# Fitting a nanobody to a SnoaL-like domain

The target is a SnoaL-like domain protein from Marinomonas, and the sequence here may cover just one domain of it. The site combines a helical stretch with a neighbouring strand and a loop residue.

Target sequence: MNILALSDDEIRDLAEQIWGDMVKGANSKDWALYSKYMLPESADEQARAAVEHQWQYSKMFTSLTEEREFLSVLRQGDHVVVLWKQWSSKVEGDFLVMLYLKSIADEVKVIGSWIR

Starting nanobody: EVQLVESGGGLVQAGGSLRLFCAASGFTLSDDTMAWLRQAPGKRREWVALIDSDGNTSYADSVKDRFTISRDNAKNTVSLQMNSLKPEDTAIYFCARADGNKFDLWGQGTQVTVSS

Predicted structure:
């Protein structure tokens, strides 16, 4: 499956499942669940340290709501970026999620994520 | 050009101290999470310390209470104070900038050798 050949709706459906599991992982501080779809090199010791640092110091990052607003899919070379407006149950405001997805050997993998 | 340059490495006896510096050029590091990582010969690269834009720090268990990461935004630098050095601290030390869960900018590294 080549994610670049999928429609925006098809990409959104995949991304909603992936980000949904990542939200559950972040809220429970569960690295295995959070990193479930990541490429090995995107889930190395350094990546885990950065994420766990955020879990220790960010109330927002560990209290993400299940509700979120889909914004867009961006096609950038060999990968896509899916965007949401995300909320927190403990921190006021709108937060931008960028989820970076790429097809590797017919599987969709997370190559990065970012929330600000 | 955006770059990171490490300095301060050298040869030091066990039990000694050393201070590493990382200078950023082409960007202002005040909004970034910065890290020190290290790689010993024949081993995988491992993270050592992180410091976020708010000044919160995290350390690998192997260096906790011996190493201190700090930032100096006026000089656009990050430093690593290394005390009570052990032979197993011998490695090339790298400064890196984190962008989400990945490190997108790396320095060339500086060699630290701890003799018994």

Every structure and outcome here reflects a computational prediction, and none is a laboratory measurement. Residues are numbered sequentially along each chain, without an antibody numbering scheme.

Initially, the nanobody's framework rests against target E45, Q46 and A49. Its CDR2 loop meets target A49, H53 and Y57, while CDR3 reaches target S42, Q46 and W114. Each trial makes replacements in the best nanobody so far, called the template.

## Trial 1

Problem: What follows from T to A at position 57 in CDR2, together with N to W at position 101 in CDR3?

Solution: The modelled interface improves greatly, and both replacements enter the template. Binder N101 hydrogen-bonds to the backbone of target S42, whereas W101 lies against target M38, A47, V51, V110, I111 and G112 and bonds to S113. Binder position 57 keeps its backbone bond to target Y57. Covering a largely nonpolar patch with a broad ring plausibly helps, although neither replacement is tested alone.

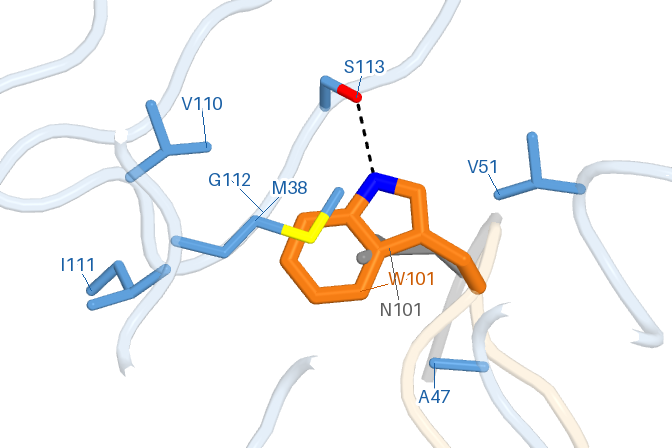
N to W at position 101, with the old side chain gray, the new one orange, and target residues including M38, V51 and S113 blue. In every panel, a dashed line is a polar contact in that particular model; the description keeps to bonds found in a majority of the models.

## Trial 2

Problem: How do L to F at position 50 in CDR2 and F to M at position 103 in CDR3 fare?

Solution: The variant is a much poorer predicted binder, so the template stands. Binder F50 adds target A50 to leucine's contacts with A49 and H53, but M103 only grazes target Q46, where phenylalanine sits closely. Binder W101 also loses its bond to target S113. Either the added ring or the removed one could be responsible.

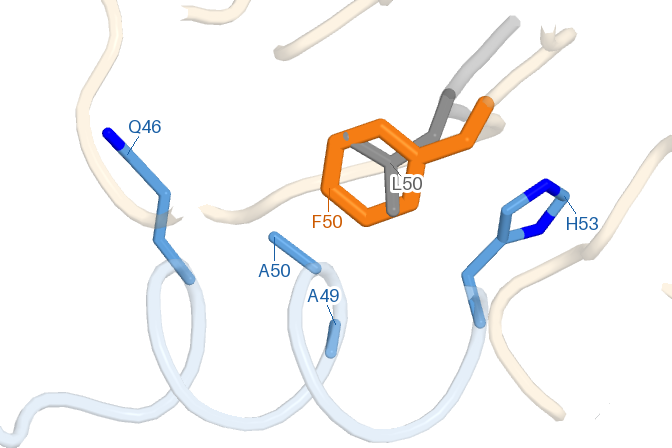
L to F at position 50, beside target A49, A50 and H53.

## Trial 3

Problem: What does F to Y at position 103 do on its own?

Solution: The modelled interaction gets stronger, and Y103 is carried forward. Tyrosine preserves the packing against target Q46 and adds a hydrogen bond to its backbone, while binder K102 gains contact with target W114. The extra hydroxyl probably supplies a polar anchor without sacrificing the ring's fit.

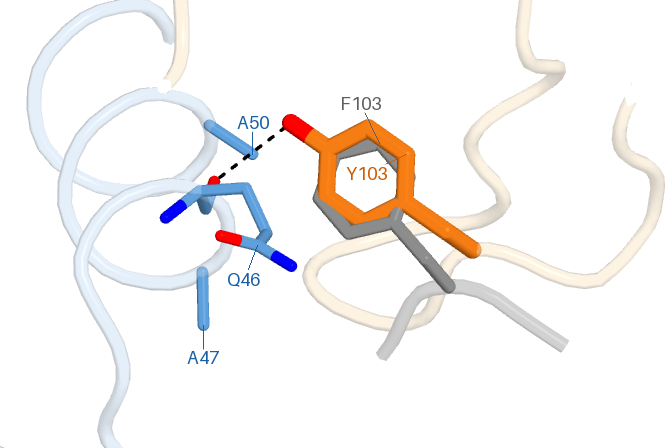
F to Y at position 103, beside target Q46, A47 and A50.

## Trial 4

Problem: Staying in CDR3, what should we expect from D to S at position 99?

Solution: This is predicted to be very harmful and is not kept. Binder D99 hydrogen-bonds to target W114 and forms a salt bridge with target R116. Serine still touches that tryptophan but makes neither bond, presumably because it is shorter and uncharged. Binder W47 and K102 also lose their packing against target E45 and W114, respectively.

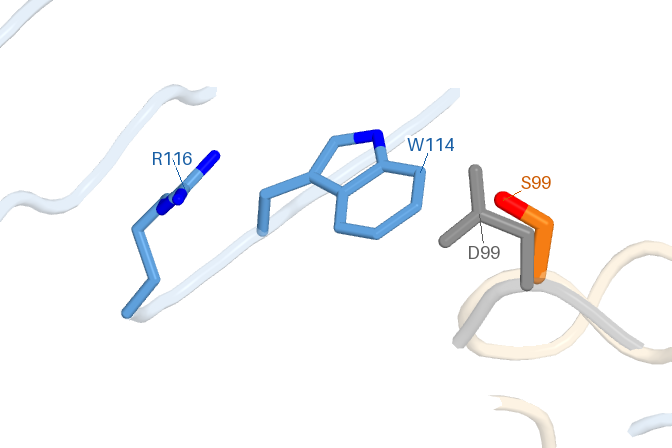
D to S at position 99, with target W114 and R116.

## Trial 5

Problem: What happens when CDR2 takes N to L at position 56 and S to G at position 58?

Solution: The modelled interface deteriorates sharply, leaving the template unchanged. Binder S58's hydrogen bond and packing with target H53 disappear, and both new residues merely brush target Y57, on which binder N56 rests. The nanobody shifts, its W47 moving from target E45 and Q46 to H53 and Y57. The original pair may help hold it in register along the helix.

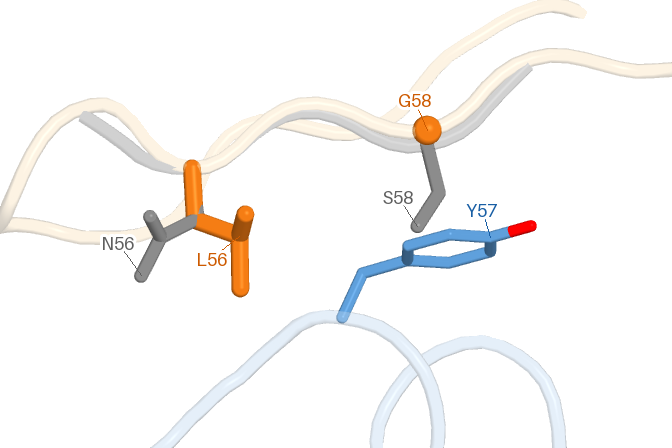
S to G at position 58 and N to L at position 56 near target Y57, with the old binder laid onto the new pose.

## Trial 6

Problem: Consider L to E at position 50, W to I at position 101 and Y to L at position 103. What is their joint effect?

Solution: They give a far poorer predicted binder and are dropped. The variant cannot be placed reliably, so its contacts are unknown. Chemically, it puts a charge where leucine meets target A49, A50 and H53, and removes two rings that both pack and hydrogen-bond. Any of these changes could contribute.

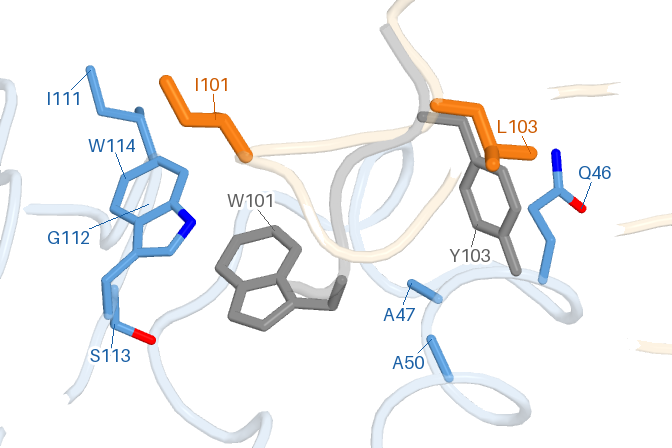
W to I at position 101 and Y to L at position 103, overlaid on the template's pose near target Q46, I111 and S113.

## Trial 7

Problem: How does CDR2 respond to L to I at position 50, D to S at position 52 and N to V at position 56?

Solution: The modelled interaction gets much weaker, and the template stays. Binder I50 lacks leucine's contact with target A49. Binder D52's hydrogen bond to target H53 gives way to backbone bonds from S52 and V56. The nanobody also moves, breaking its D99 bond to target W114 and bringing its R97 near the likewise positive target R116. The new bonds apparently cannot offset this wider disruption.

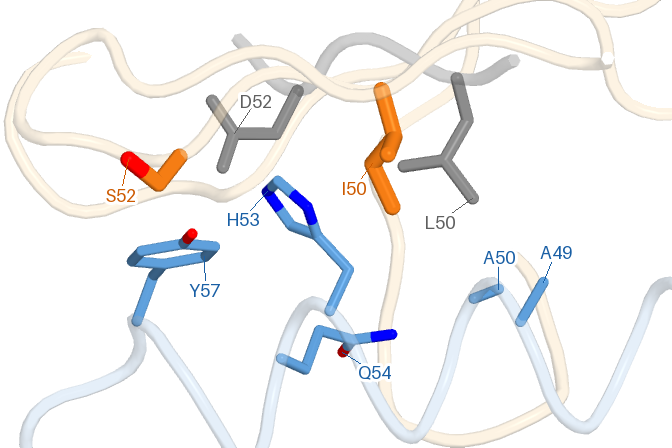
L to I at position 50 and D to S at position 52, near target A49, H53 and Y57.

## Trial 8

Problem: What comes of Y to V at position 103?

Solution: Valine is predicted to be very harmful, so tyrosine remains. Binder V103 still touches target Q46, but its short, nonpolar side chain cannot bond to that backbone. Binder L37 loses target Q46, and binder K102 loses target I111 and W114, suggesting that tyrosine also steadies surrounding contacts.

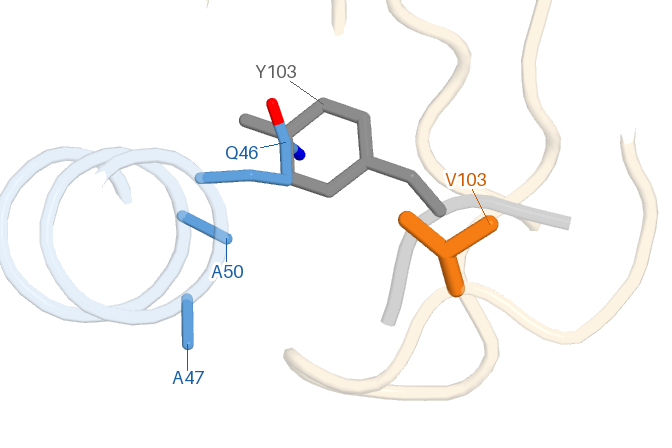
Y to V at position 103, beside target Q46, A47 and A50.

## Trial 9

Problem: Take N to H at position 56 in CDR2, with A to V at position 98 and K to L at position 102 in CDR3. What results?

Solution: This is a better predicted binder and becomes the template. Binder H56 maintains contact with target Y57, and V98 lightly touches target A50, where alanine has no consistent contact. Binder L102 stays against target W114 but gives up lysine's bond to the backbone of target I111. Framework W106 now meets target Q46. Better nonpolar fit may explain the gain, but no single replacement can claim it.

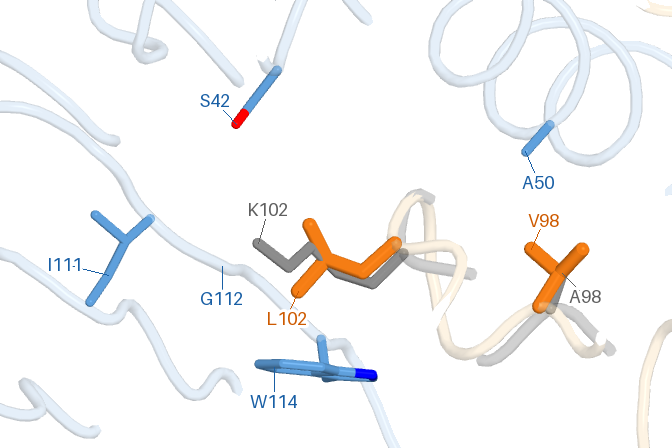
K to L at position 102 and A to V at position 98, with target A50, I111 and W114.

## Trial 10

Problem: What does S to G at position 58 do by itself?

Solution: The modelled interface deteriorates greatly, and serine is retained. Glycine has no hydroxyl to bond with target H53 and scarcely reaches it. Binder W47, L50 and W106 also lose interactions with target E45, A50 and Q46, respectively. Binder H56 gains a backbone bond to target H53, but this seems a poor substitute for serine's anchor.

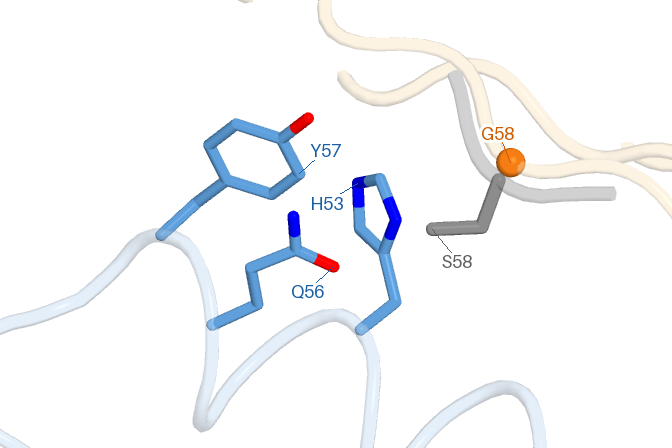
S to G at position 58, near target H53, Q56 and Y57.

## Trial 11

Problem: Where do D to T at position 52 and Y to W at position 103 lead?

Solution: The pair is predicted to be highly harmful and is set aside. No dependable arrangement of the complex emerges. Threonine might disturb aspartate's bond to target H53, or tryptophan might fit poorly beside target Q46, but no contacts are available to decide.

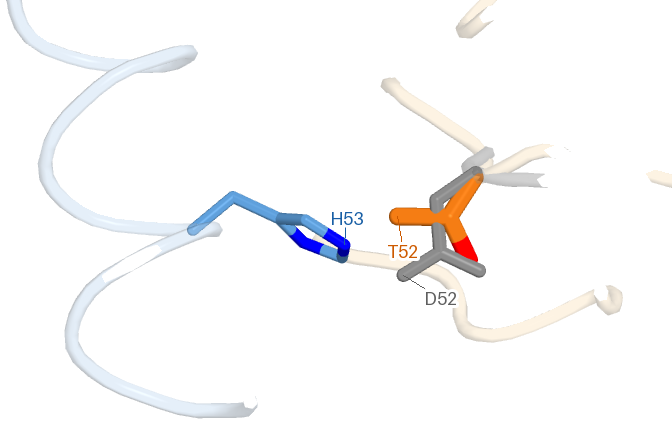
D to T at position 52, overlaid on the template's pose beside target H53.

## Trial 12

Problem: What about L to F at position 50, H to Q at position 56 and S to L at position 58?

Solution: The result is a much poorer predicted binder, and the template holds. The variant's placement is uncertain. All three original residues face the target helix between A49 and Y57, so added bulk and the loss of serine's hydroxyl are both possible causes.

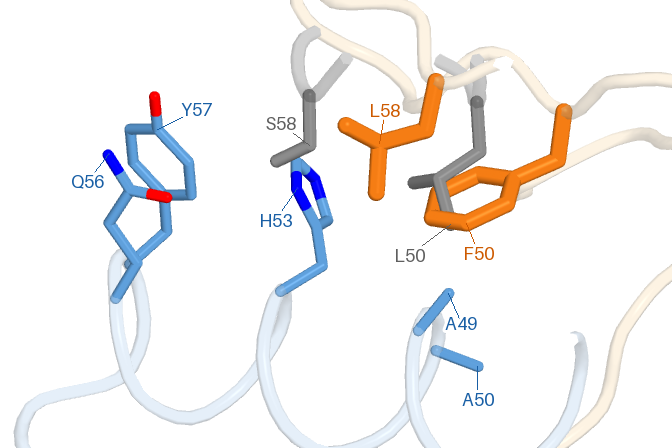
L to F at position 50 and S to L at position 58, with target A49, H53 and Y57.

## Trial 13

Problem: How does Y to N at position 103 compare with the template?

Solution: The modelled interaction gets far weaker, so asparagine is not adopted. It touches target Q46 without making tyrosine's backbone bond. Binder D99 loses its salt bridge to target R116, while binder W101 loses target I111 and trades its S113 hydrogen bond for simple contact. Together with valine's result, this suggests that a small side chain, polar or not, lacks the necessary reach.

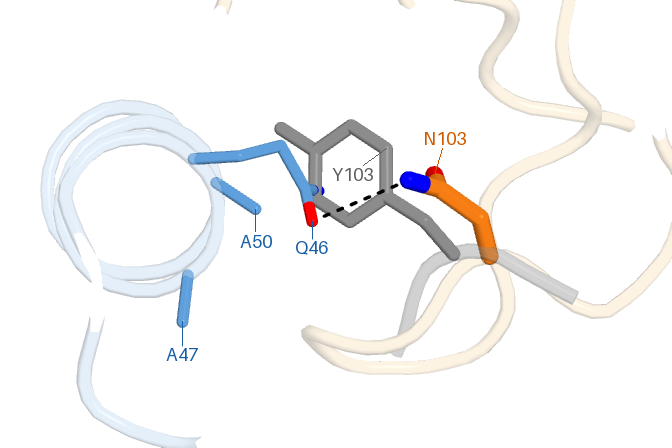
Y to N at position 103, beside target Q46, A47 and A50.

## Trial 14

Problem: What is the effect of L to F at position 50 with H to Y at position 56?

Solution: The modelled interface deteriorates severely, and neither replacement is kept. The prediction settles on no trustworthy pose. Larger rings might crowd target H53 and Y57, which the original residues touch. Every variant with binder F50 has fared badly, though always with other replacements present.

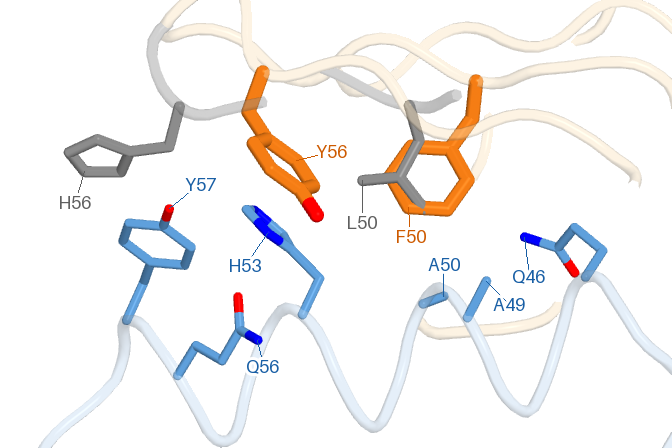
L to F at position 50 and H to Y at position 56, near target A49, H53 and Y57.

## Trial 15

Problem: Suppose we combine S to T at position 58, D to Q at position 99 and L to I at position 102. What changes?

Solution: The variant is a poorer predicted binder and does not replace the template. Binder T58 preserves the hydrogen bond to target H53 and adds contact with Y57. Neutral binder Q99 touches target W114 but loses both the hydrogen bond there and the R116 salt bridge. Binder I102 meets target G112 instead of W114. The missing charge is a reasonable suspect, given trial 4, but is not isolated here.

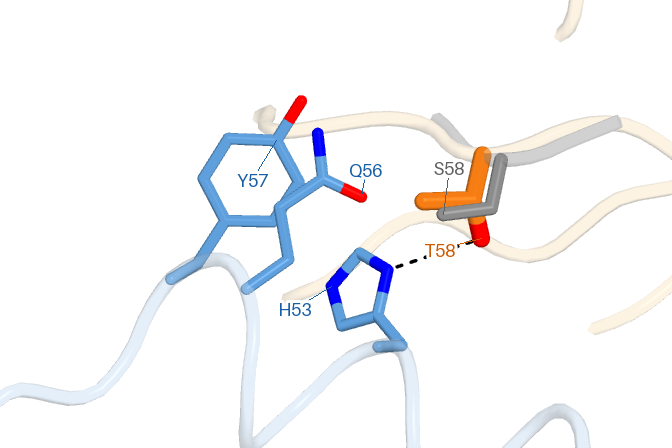
S to T at position 58, beside target H53, Q56 and Y57.

## Trial 16

Problem: How do A to S at position 57, S to E at position 58 and L to F at position 102 perform?

Solution: Together they are predicted to be very harmful, and the template is unchanged. The nanobody has no reliable placement, so explanations are tentative. Binder A57 only skims the target, whereas glutamate replaces a compact partner of target H53 and phenylalanine adds bulk beside target W114.

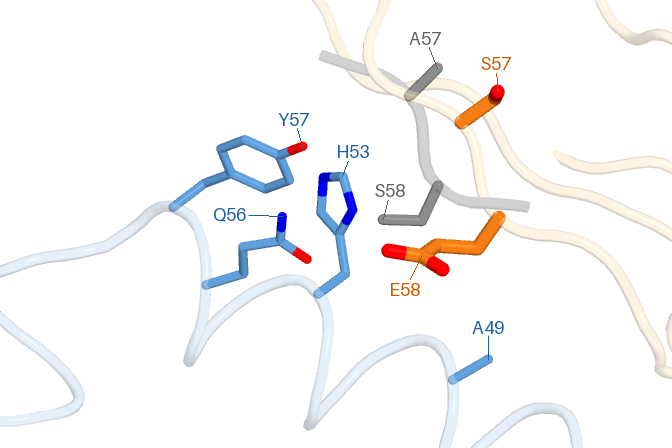
S to E at position 58 and A to S at position 57, near target H53, Q56 and Y57.

## What the predictions favor

The best design comes from trial 9 and is a far better predicted binder than the starting nanobody. It carries the replacements H56, A57, V98, W101, L102 and Y103.

Final nanobody: EVQLVESGGGLVQAGGSLRLFCAASGFTLSDDTMAWLRQAPGKRREWVALIDSDGHASYADSVKDRFTISRDNAKNTVSLQMNSLKPEDTAIYFCARVDGWLYDLWGQGTQVTVSS

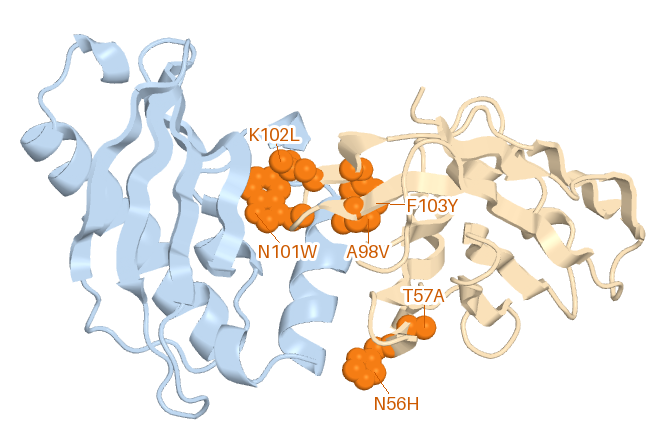
The whole final complex, with the target pale blue, the binder pale orange and side chains that differ from the start as orange spheres.

In CDR3, the predictions favor tyrosine at 103, combining a ring with a hydrogen bond to the backbone of target Q46, and aspartate at 99, pairing with target W114 and R116. Single replacements support both. Tryptophan at 101 covers the nonpolar patch between the target's helix and strand, and leucine at 102 rests on target W114, though their support comes from combined replacements.

In CDR2, they favor a small hydroxyl-bearing side chain at 58 for target H53. Binder L50, D52 and H56 complete this face, while framework L37, R45, W47 and W106 surround target Q46.

The predictions argue against shrinking binder position 103, removing the charge at 99 or placing glycine at 58. Less certainly, they discourage bulky side chains at 50 and 58. Overall, they favor adding nonpolar coverage while preserving the polar anchors to target Q46, H53, W114 and R116.